A nanobody against the UPF0102 protein COB46_09095

The surface covered by this nanobody consists of a helical stretch of the target, the loop and strand that follow it, and the end of the chain. The target is the UPF0102 protein COB46_09095 from a Rhodospirillaceae bacterium. All structures here are models, and every verdict on binding is a prediction drawn from a modelled interface, with nothing measured.

Target sequence: MTVSGRAKTSTKKRAQQRGRWAEVLARTMLKLKGHKILAKNYKTKVGEIDIITRKNNVIGFVEVKARRSEREAAEAISQHQKSRIERTAEHFMVHQPEHQNCDMRFDVALVTGPVSIHILYDAWRP

Starting nanobody: QVQLQESGGGLVQAGGSLRLSCAASGNISSIYAMGWYRQAPGKEREFVAAILSDGSTNYADSVKGRFTISRDNAKNTVYLQMNSLKPEDTAVYYCASRLKRYWGQGTQVTVSS

Computed backbone of the complex, before any changes:
């Protein structure tokens, strides 16, 4: 039987590994769906975006969520988090002139198992 | 909601200058980036310039060195100073908040040779 302290530490390490795996799985799935990865873990003073992609004339700003369901993940994104992602997306677009005429889309990559992923395109509009 | 109103368009000779203005009203606290776009007859809308609330700017290659975007936060207004105008700059110019999908009505700029 695990003691409380040991169970808590093991649970934290597995959650961290699932988060790292979720990002790898999301990037892999996006590549398989024909997206070019423009950036990963794009950090600025105004926020961070997990994955930035391009397919045709659309730039995707992707938040990766490791959750049990699509409903749970979509409802978990607060208005504050959405606003930070939106500002970071605008920062990216201003500093990347080759994408000036592309449309922007905000997506969620839902990872619900070790090989279970669903890309929720256009998960919200600003 | 946000309302955008452009002004300052008109007819000007090649080599001349114009200053466009875009006044924003409504719930403007949500505006992080503002931009100028243009559309000539028979062509797709194209990016001209953008400015962030921190002052960072970017320009289309075709207007670099001739156009300057600026922002007056006290007046909630964004400007486009257009110098050394060419006939190919002739278009309807639109102010927009790209992410919030708010657009002005457009202002015509016509550059005669």
């Amino acid at each position: 039987m695990t003691v409380s302290g040991r169970a808590k530490t093991s649970t934290k390490k597995r959650a961290q590994q699932r988060g790292r795996w979720a990002e790898v799985l999301a990037r892999t799935m996006l590549k398989l769906k024909g997206h070019k990865i423009l950036a990963k873990n794009y950090k600025t003073k105004v926020g961070e975006i997990d994955i930035i992609t391009r397919k045709n004339n659309v730039i995707g700003f992707v938040e990766v969520k490791a959750r049990r369901s699509e409903r749970e993940a979509a409802e978990a994104i607060s208005q504050h988090q959405k606003s930070r992602i939106e500002r970071t997306a605008e920062h990216f677009m201003v500093h990347q002139p080759e994408h000036q005429n592309c449309d922007m889309r905000f997506d969620v990559a839902l990872v619900t198992g070790p090989v279970s992923i669903h890309i929720l395109y256009d998960a919200w509009r600003p | 909601q946000v309302q955008l109103q452009e002004s300052g368009g008109g007819l000007v000779q090649a080599g001349g200058s114009l200053r466009l203005s875009c006044a924003a009203s409504g719930n403007i606290s949500s505006i992080y980036a503002m931009g100028w776009y243009r559309q000539a007859p028979g062509k797709e809308r194209e990016f001209v310039a953008a400015i962030l609330s921190d002052g960072s700017t970017n320009y289309a290659d075709s207007v670099k060195g001739r156009f300057t975007i600026s922002r007056d936060n006290a007046k909630n207004t964004v400007y486009l100073q257009m110098n050394s105008l060419k006939p190919e700059d002739t278009a309807v110019y639109y102010c927009a908040s790209r992410l919030k999908r708010y657009w002005g009505q457009g202002t015509q700029v016509t550059v005669s040779s």

Residues are numbered sequentially along each chain, with no antibody numbering scheme. At the start, the binder's CDR1 lays Tyr32 against target Val46, Arg87 and Glu90, and Ala33 against Glu90. In CDR2, Leu52 and Asn58 meet target Val94. Framework Phe47 lies on target Gln100, while CDR3 reaches target Met104, Phe106 and Pro126. Each design is made from, and compared with, the incumbent, the best design so far.

1. After Leu99Met + Arg101Leu, the binder is predicted to lose affinity relative to the incumbent. In CDR3, Met99 keeps leucine's contacts with target Glu86, Glu90, Met104, Phe106 and Pro126. Arg101 only grazes target Met104 and Arg125, whereas Leu101 rests on Pro126. These contacts do not explain the loss, and neither mutation can be blamed separately.

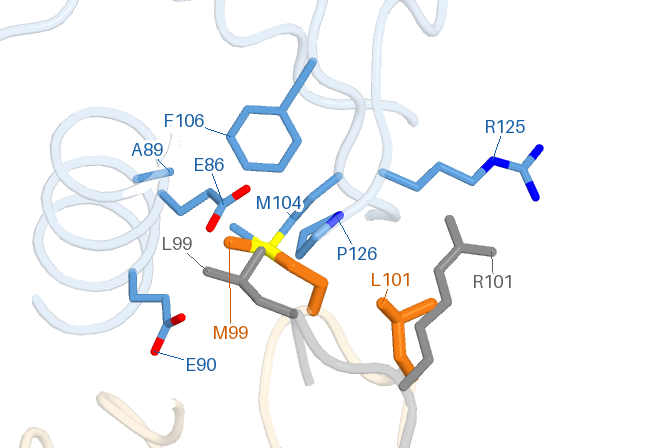
Leu99Met + Arg101Leu near target Glu86, Glu90, Met104, Phe106 and Pro126, with old side chains gray, new ones orange and target residues blue. The close-ups each come from a single predicted structure, whose polar contacts are dashed; a bond that most other predictions lack is treated as absent in the text.

2. What Leu52Thr + Arg98Lys does to predicted binding is essentially nothing. The shorter Thr52 keeps target Val94 but lets go of His91. In CDR3, Arg98 hydrogen-bonds to the backbone of target Gln100 and lies against Met104; Lys98 instead runs along Glu90, Met93 and Val94 and bonds to Gln100. Losses and gains may cancel, and the incumbent stays.

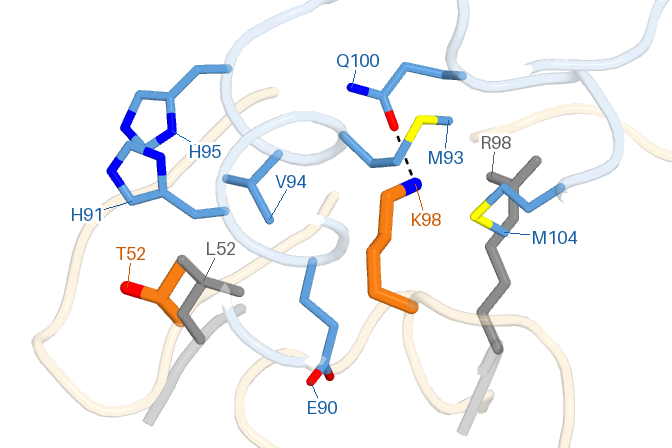
Leu52Thr + Arg98Lys with target Glu90, His91, Met93, Val94, Gln100 and Met104.

3. Once Lys100Met is introduced, the modelled interaction persists much as it was. Either side chain at this CDR3 position leans on target Pro126, so the lysine's charge seems to matter little here. The mutation is not kept.

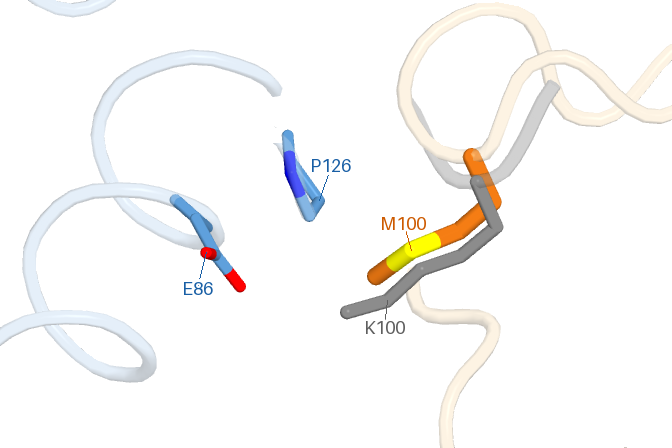
Lys100Met beside target Glu86 and Pro126.

4. The Tyr32Arg + Asn58Ile variant is expected to bind far worse, and it has no reliable modelled pose. It removes the aromatic ring that spans target Val46, Arg87 and Glu90, and puts a positive charge near Arg87. It also replaces Asn58, which hydrogen-bonds to the backbone of target Val94, with a side chain unable to do so. Either change could be responsible.

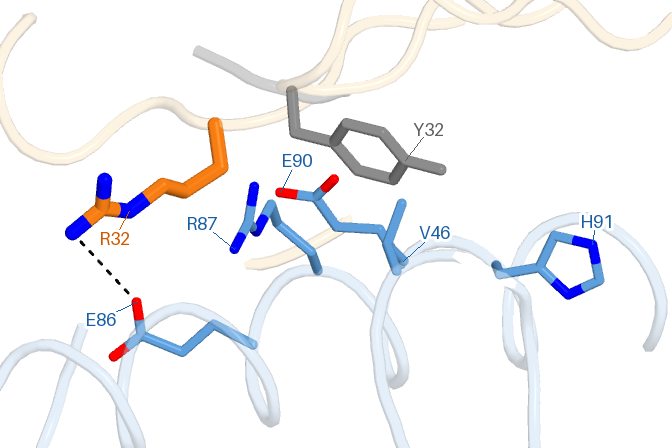
Tyr32Arg among target Val46, Glu86, Arg87, Glu90 and His91.

5. After Leu52Met + Leu99Asp, predicted affinity falls steeply, and the binder cannot be placed with confidence. Leu99 occupies a patch formed by target Met104, Phe106 and Pro126 and flanked by Glu86 and Glu90. Aspartate would bring negative charge to nonpolar groups and acids, a plausible cause of the loss. The effect of Met52, replacing the leucine on target His91 and Val94, cannot be separated out.

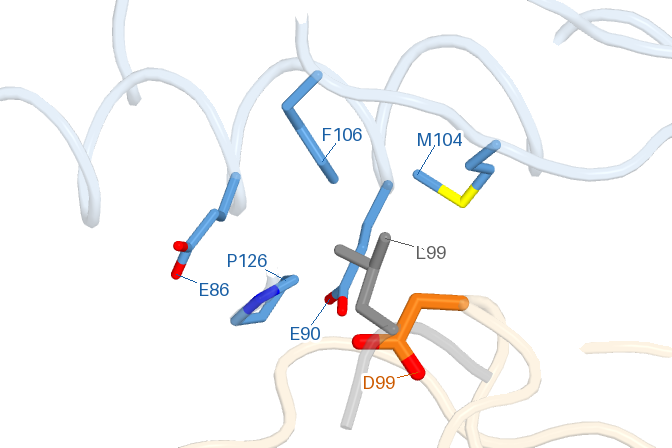
Leu99Asp with target Glu86, Glu90, Met104, Phe106 and Pro126.

6. The effect of Ala33Arg + Arg98Ser on computed binding is a large reduction, again without a trustworthy pose. Ala33 sits against target Glu90, but offering that acid a positive partner does not help in this pair. Arginine may be hard to accommodate there, or Ser98 may be too short to replace the contacts of Arg98 with target Gln100 and Met104.

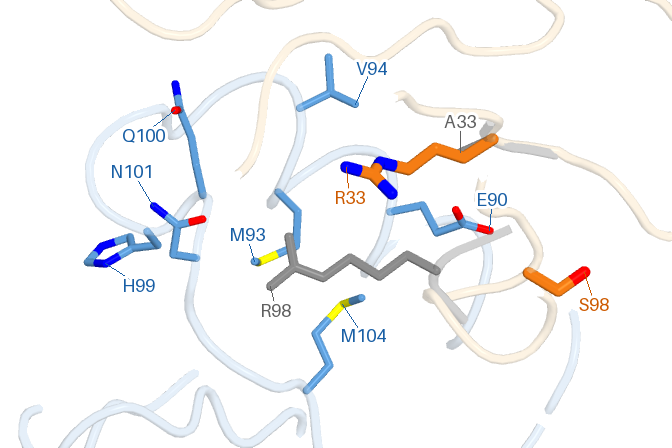
Ala33Arg + Arg98Ser laid onto the earlier design's pose, near target Glu90, Met93, Val94, Gln100 and Met104.

7. Once Ala33Tyr is introduced, the predicted interaction strengthens. Alanine touches only target Glu90, while the tyrosine ring extends to Val94 as well, probably covering helix surface that was left unfilled. CDR3 also settles differently: Leu99 adds target Ala89 and a backbone hydrogen bond to Glu90, Lys100 turns toward target Cys102 and Met104, and Arg98 is left at the margin. This design becomes the incumbent.

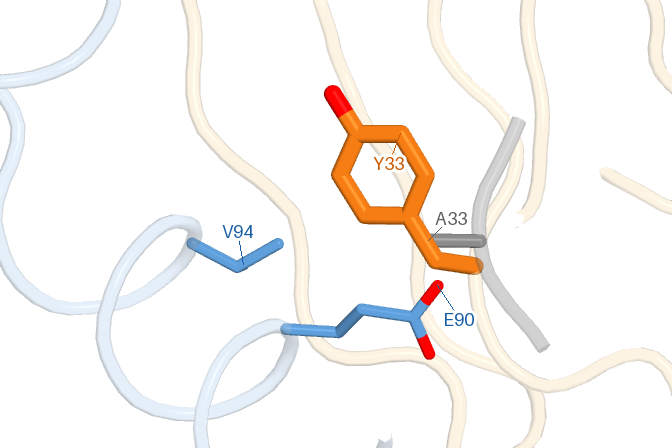
Ala33Tyr against target Glu90 and Val94.

8. The Arg98Tyr variant probably binds about as well as the incumbent. Arg98 now only brushes target Glu90 and Pro126, whereas Tyr98 hydrogen-bonds to Glu86 and rests on Pro126. The added contacts bring no predicted benefit, perhaps because a bond at the margin competes with water. Arginine stays.

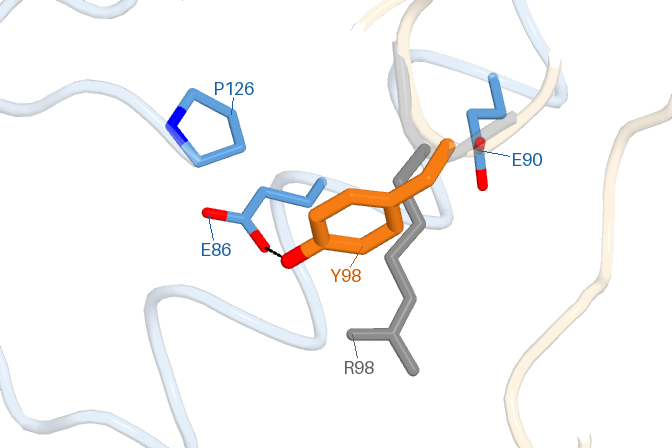
Arg98Tyr with target Glu86, Glu90 and Pro126.

9. After Leu52Tyr + Asn58Tyr, the binder shows a large loss in predicted affinity, and its pose is uncertain. In the incumbent, Leu52 fits against target Glu90, His91 and Val94, while Asn58 touches Val94 and Pro97 and bonds to the Val94 backbone. Two bulky rings probably crowd this part of the helix and disrupt that bond, though their separate effects are unknown.

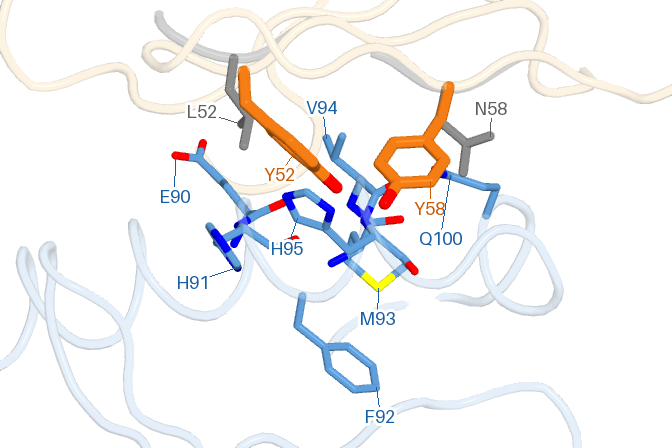
Leu52Tyr + Asn58Tyr laid onto the earlier design's pose, by target Glu90, His91, Met93, Val94 and His95.

10. What Tyr32His + Leu99Arg does to modelled binding is reduce it sharply, leaving no dependable pose. Histidine offers a smaller, more polar ring where Tyr32 covers target Val46, Arg87, Glu90 and His91. Arginine places a charge in the largely nonpolar seat of Leu99, and the nearby target glutamates do not appear to compensate. Both mutations may contribute.

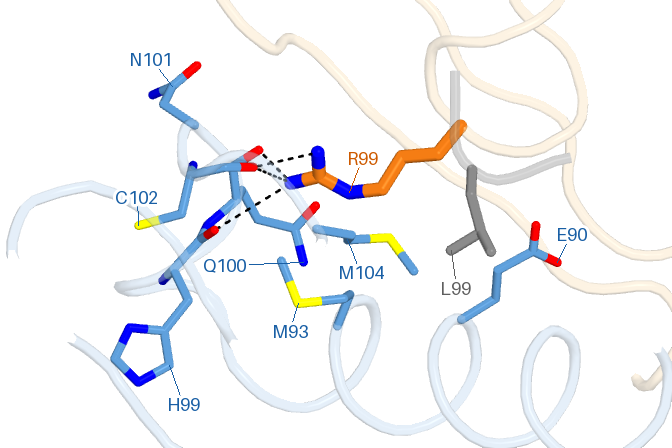
Leu99Arg with target Glu90, Met93, His99, Gln100 and Met104.

11. With Thr57Ile + Arg98Ser in place, the predicted interaction is nearly unaltered. In CDR2, Ile57 skims target Val94 just as threonine does. Ser98 has only slight contact with target Glu90, and binder Lys100 gains a hydrogen bond to the backbone of target Gln100. The tolerance of Ser98 casts suspicion on Arg33 in design 6, although Arg98 was more engaged in that background. Neither mutation is kept.

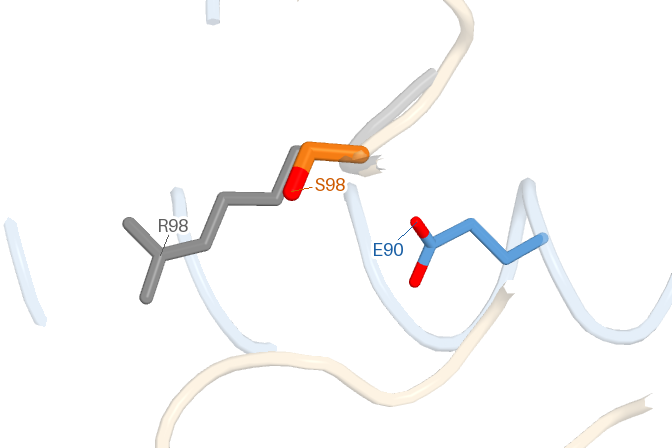
Arg98Ser next to target Glu90.

12. The Leu99Arg + Lys100Arg variant is predicted to bind far worse. Arg99 leaves target Glu86, Ala89, Glu90, Phe106 and Pro126 for Met93 and Gln100, keeping Met104 and hydrogen-bonding to His99 and Gln100. Binder Arg100 trades lysine's contacts with target Cys102 and Met104 for a bond to the Asn101 backbone and a salt bridge with Asp103. Binder Tyr32 also loses target His91. The new polar contacts apparently cannot repay the vacated leucine site.

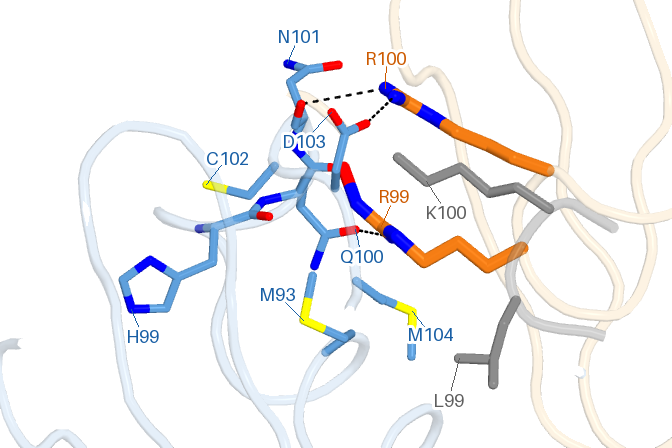
Leu99Arg + Lys100Arg with target Met93, His99, Gln100, Asn101, Asp103 and Met104.

13. After Tyr33Met, the binder is expected to lose affinity. Methionine retains target Glu90 but, like the original alanine, misses Val94. Binder Arg98 picks up contact with target Asn101, including a hydrogen bond to its backbone, yet this does not make up the difference. The result supports the inference that Tyr33 helps by reaching across to Val94, and it stays.

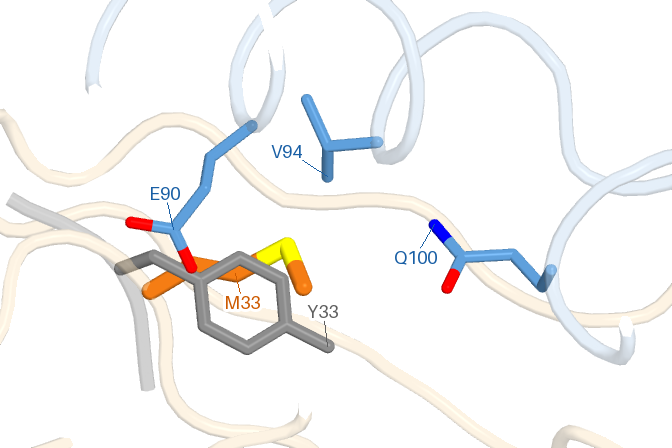
Tyr33Met near target Glu90, Val94 and Gln100.

14. What Thr57Ser + Arg98His does to predicted binding is improve it. Ser57 grazes target Val94, and His98 grazes Glu90 and Pro126, just like the residues they replace. The contacts therefore offer no explanation, and neither mutation can take the credit alone. Both pass into the new incumbent.

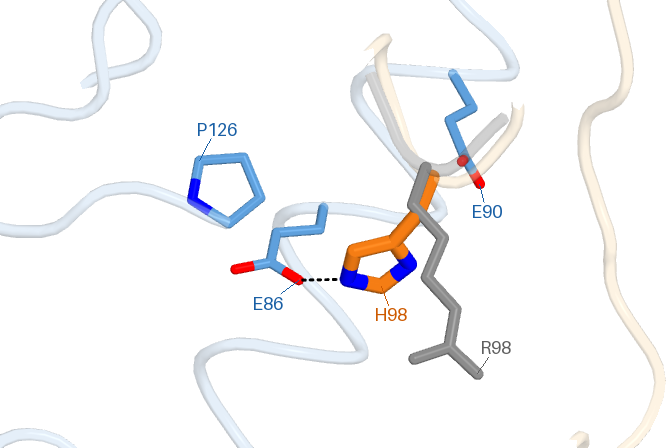
Arg98His with target Glu86, Glu90 and Pro126.

15. Once Lys100Arg is introduced, the computed interaction remains about the same. In this incumbent the lysine lies against target Met104, while arginine instead hydrogen-bonds to the backbone of target Gln100 and Cys102. The exchange seems even, and the incumbent stands. Its neutrality also points to Arg99 as the main liability in design 12.

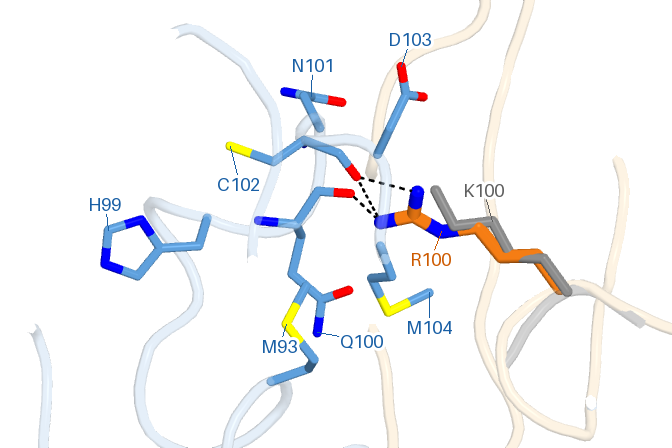
Lys100Arg by target Gln100, Cys102, Asp103 and Met104.

16. The Asn58Ser + Lys100Arg variant is predicted to bind better. Ser58 preserves the hydrogen bond to the target's Val94 backbone and the contacts with Val94 and Pro97, while Arg100 bonds as in design 15. Since Arg100 alone is neutral, the gain appears to need Ser58, by itself or in combination. A smaller side chain may make the same bond with less strain, though the contacts do not show this. Both mutations are kept.

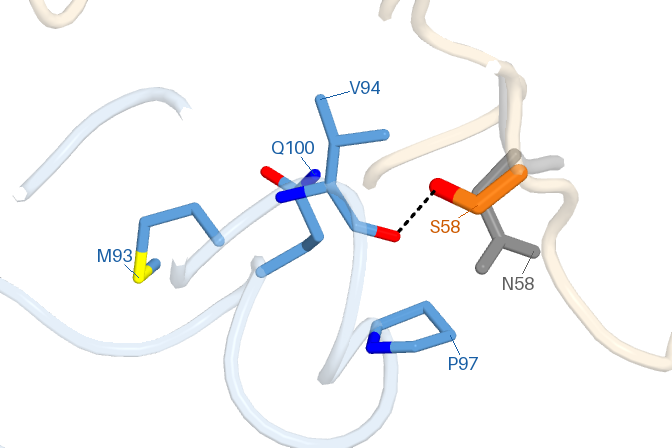
Asn58Ser with target Met93, Val94, Pro97 and Gln100.

Design 16 is the best overall. It carries Ala33Tyr + Thr57Ser + Asn58Ser + Arg98His + Lys100Arg and is predicted to bind far better than the starting nanobody, with a confidently modelled interface.

Final nanobody: QVQLQESGGGLVQAGGSLRLSCAASGNISSIYYMGWYRQAPGKEREFVAAILSDGSSSYADSVKGRFTISRDNAKNTVYLQMNSLKPEDTAVYYCASHLRRYWGQGTQVTVSS

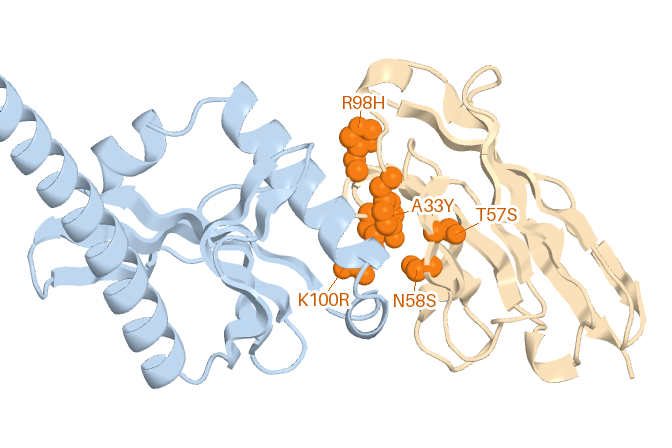
The whole final complex, with the target pale blue, the binder pale orange and the side chains that differ from the start as orange spheres.

On this target, the predictions favor close coverage of the helix around Glu90 and Val94, together with a nonpolar anchor beside it. Binder Leu99 supplies that anchor against target Ala89, Met104, Phe106 and Pro126. Tyrosine suits binder position 33, where it spans target Glu90 and Val94, and Tyr32 extends the cover to Val46, Arg87 and His91. In CDR2, the favored arrangement is a modestly sized residue such as Leu52 and a small hydrogen-bond donor such as Ser58, directed at the target's Val94 backbone.

Polar contacts complete the final model. Binder Tyr33 and framework Tyr37 hydrogen-bond to target Gln100, and Phe47 lies on that residue while bonding through the backbone to Asn101. Binder Arg100 bonds to the backbone of target Gln100 and Cys102, and Arg101 to that of Pro126. Binder positions 57, 98 and 100 tolerate varied side chains, with Ser57 and His98 favored as a pair.

The predictions disfavor a charge at binder position 99, arginine or methionine at 33, replacement of Tyr32, and paired bulky rings at 52 and 58, although most of this evidence comes from double mutations. Extra hydrogen bonds or a salt bridge are not predicted to make up for lost nonpolar fit.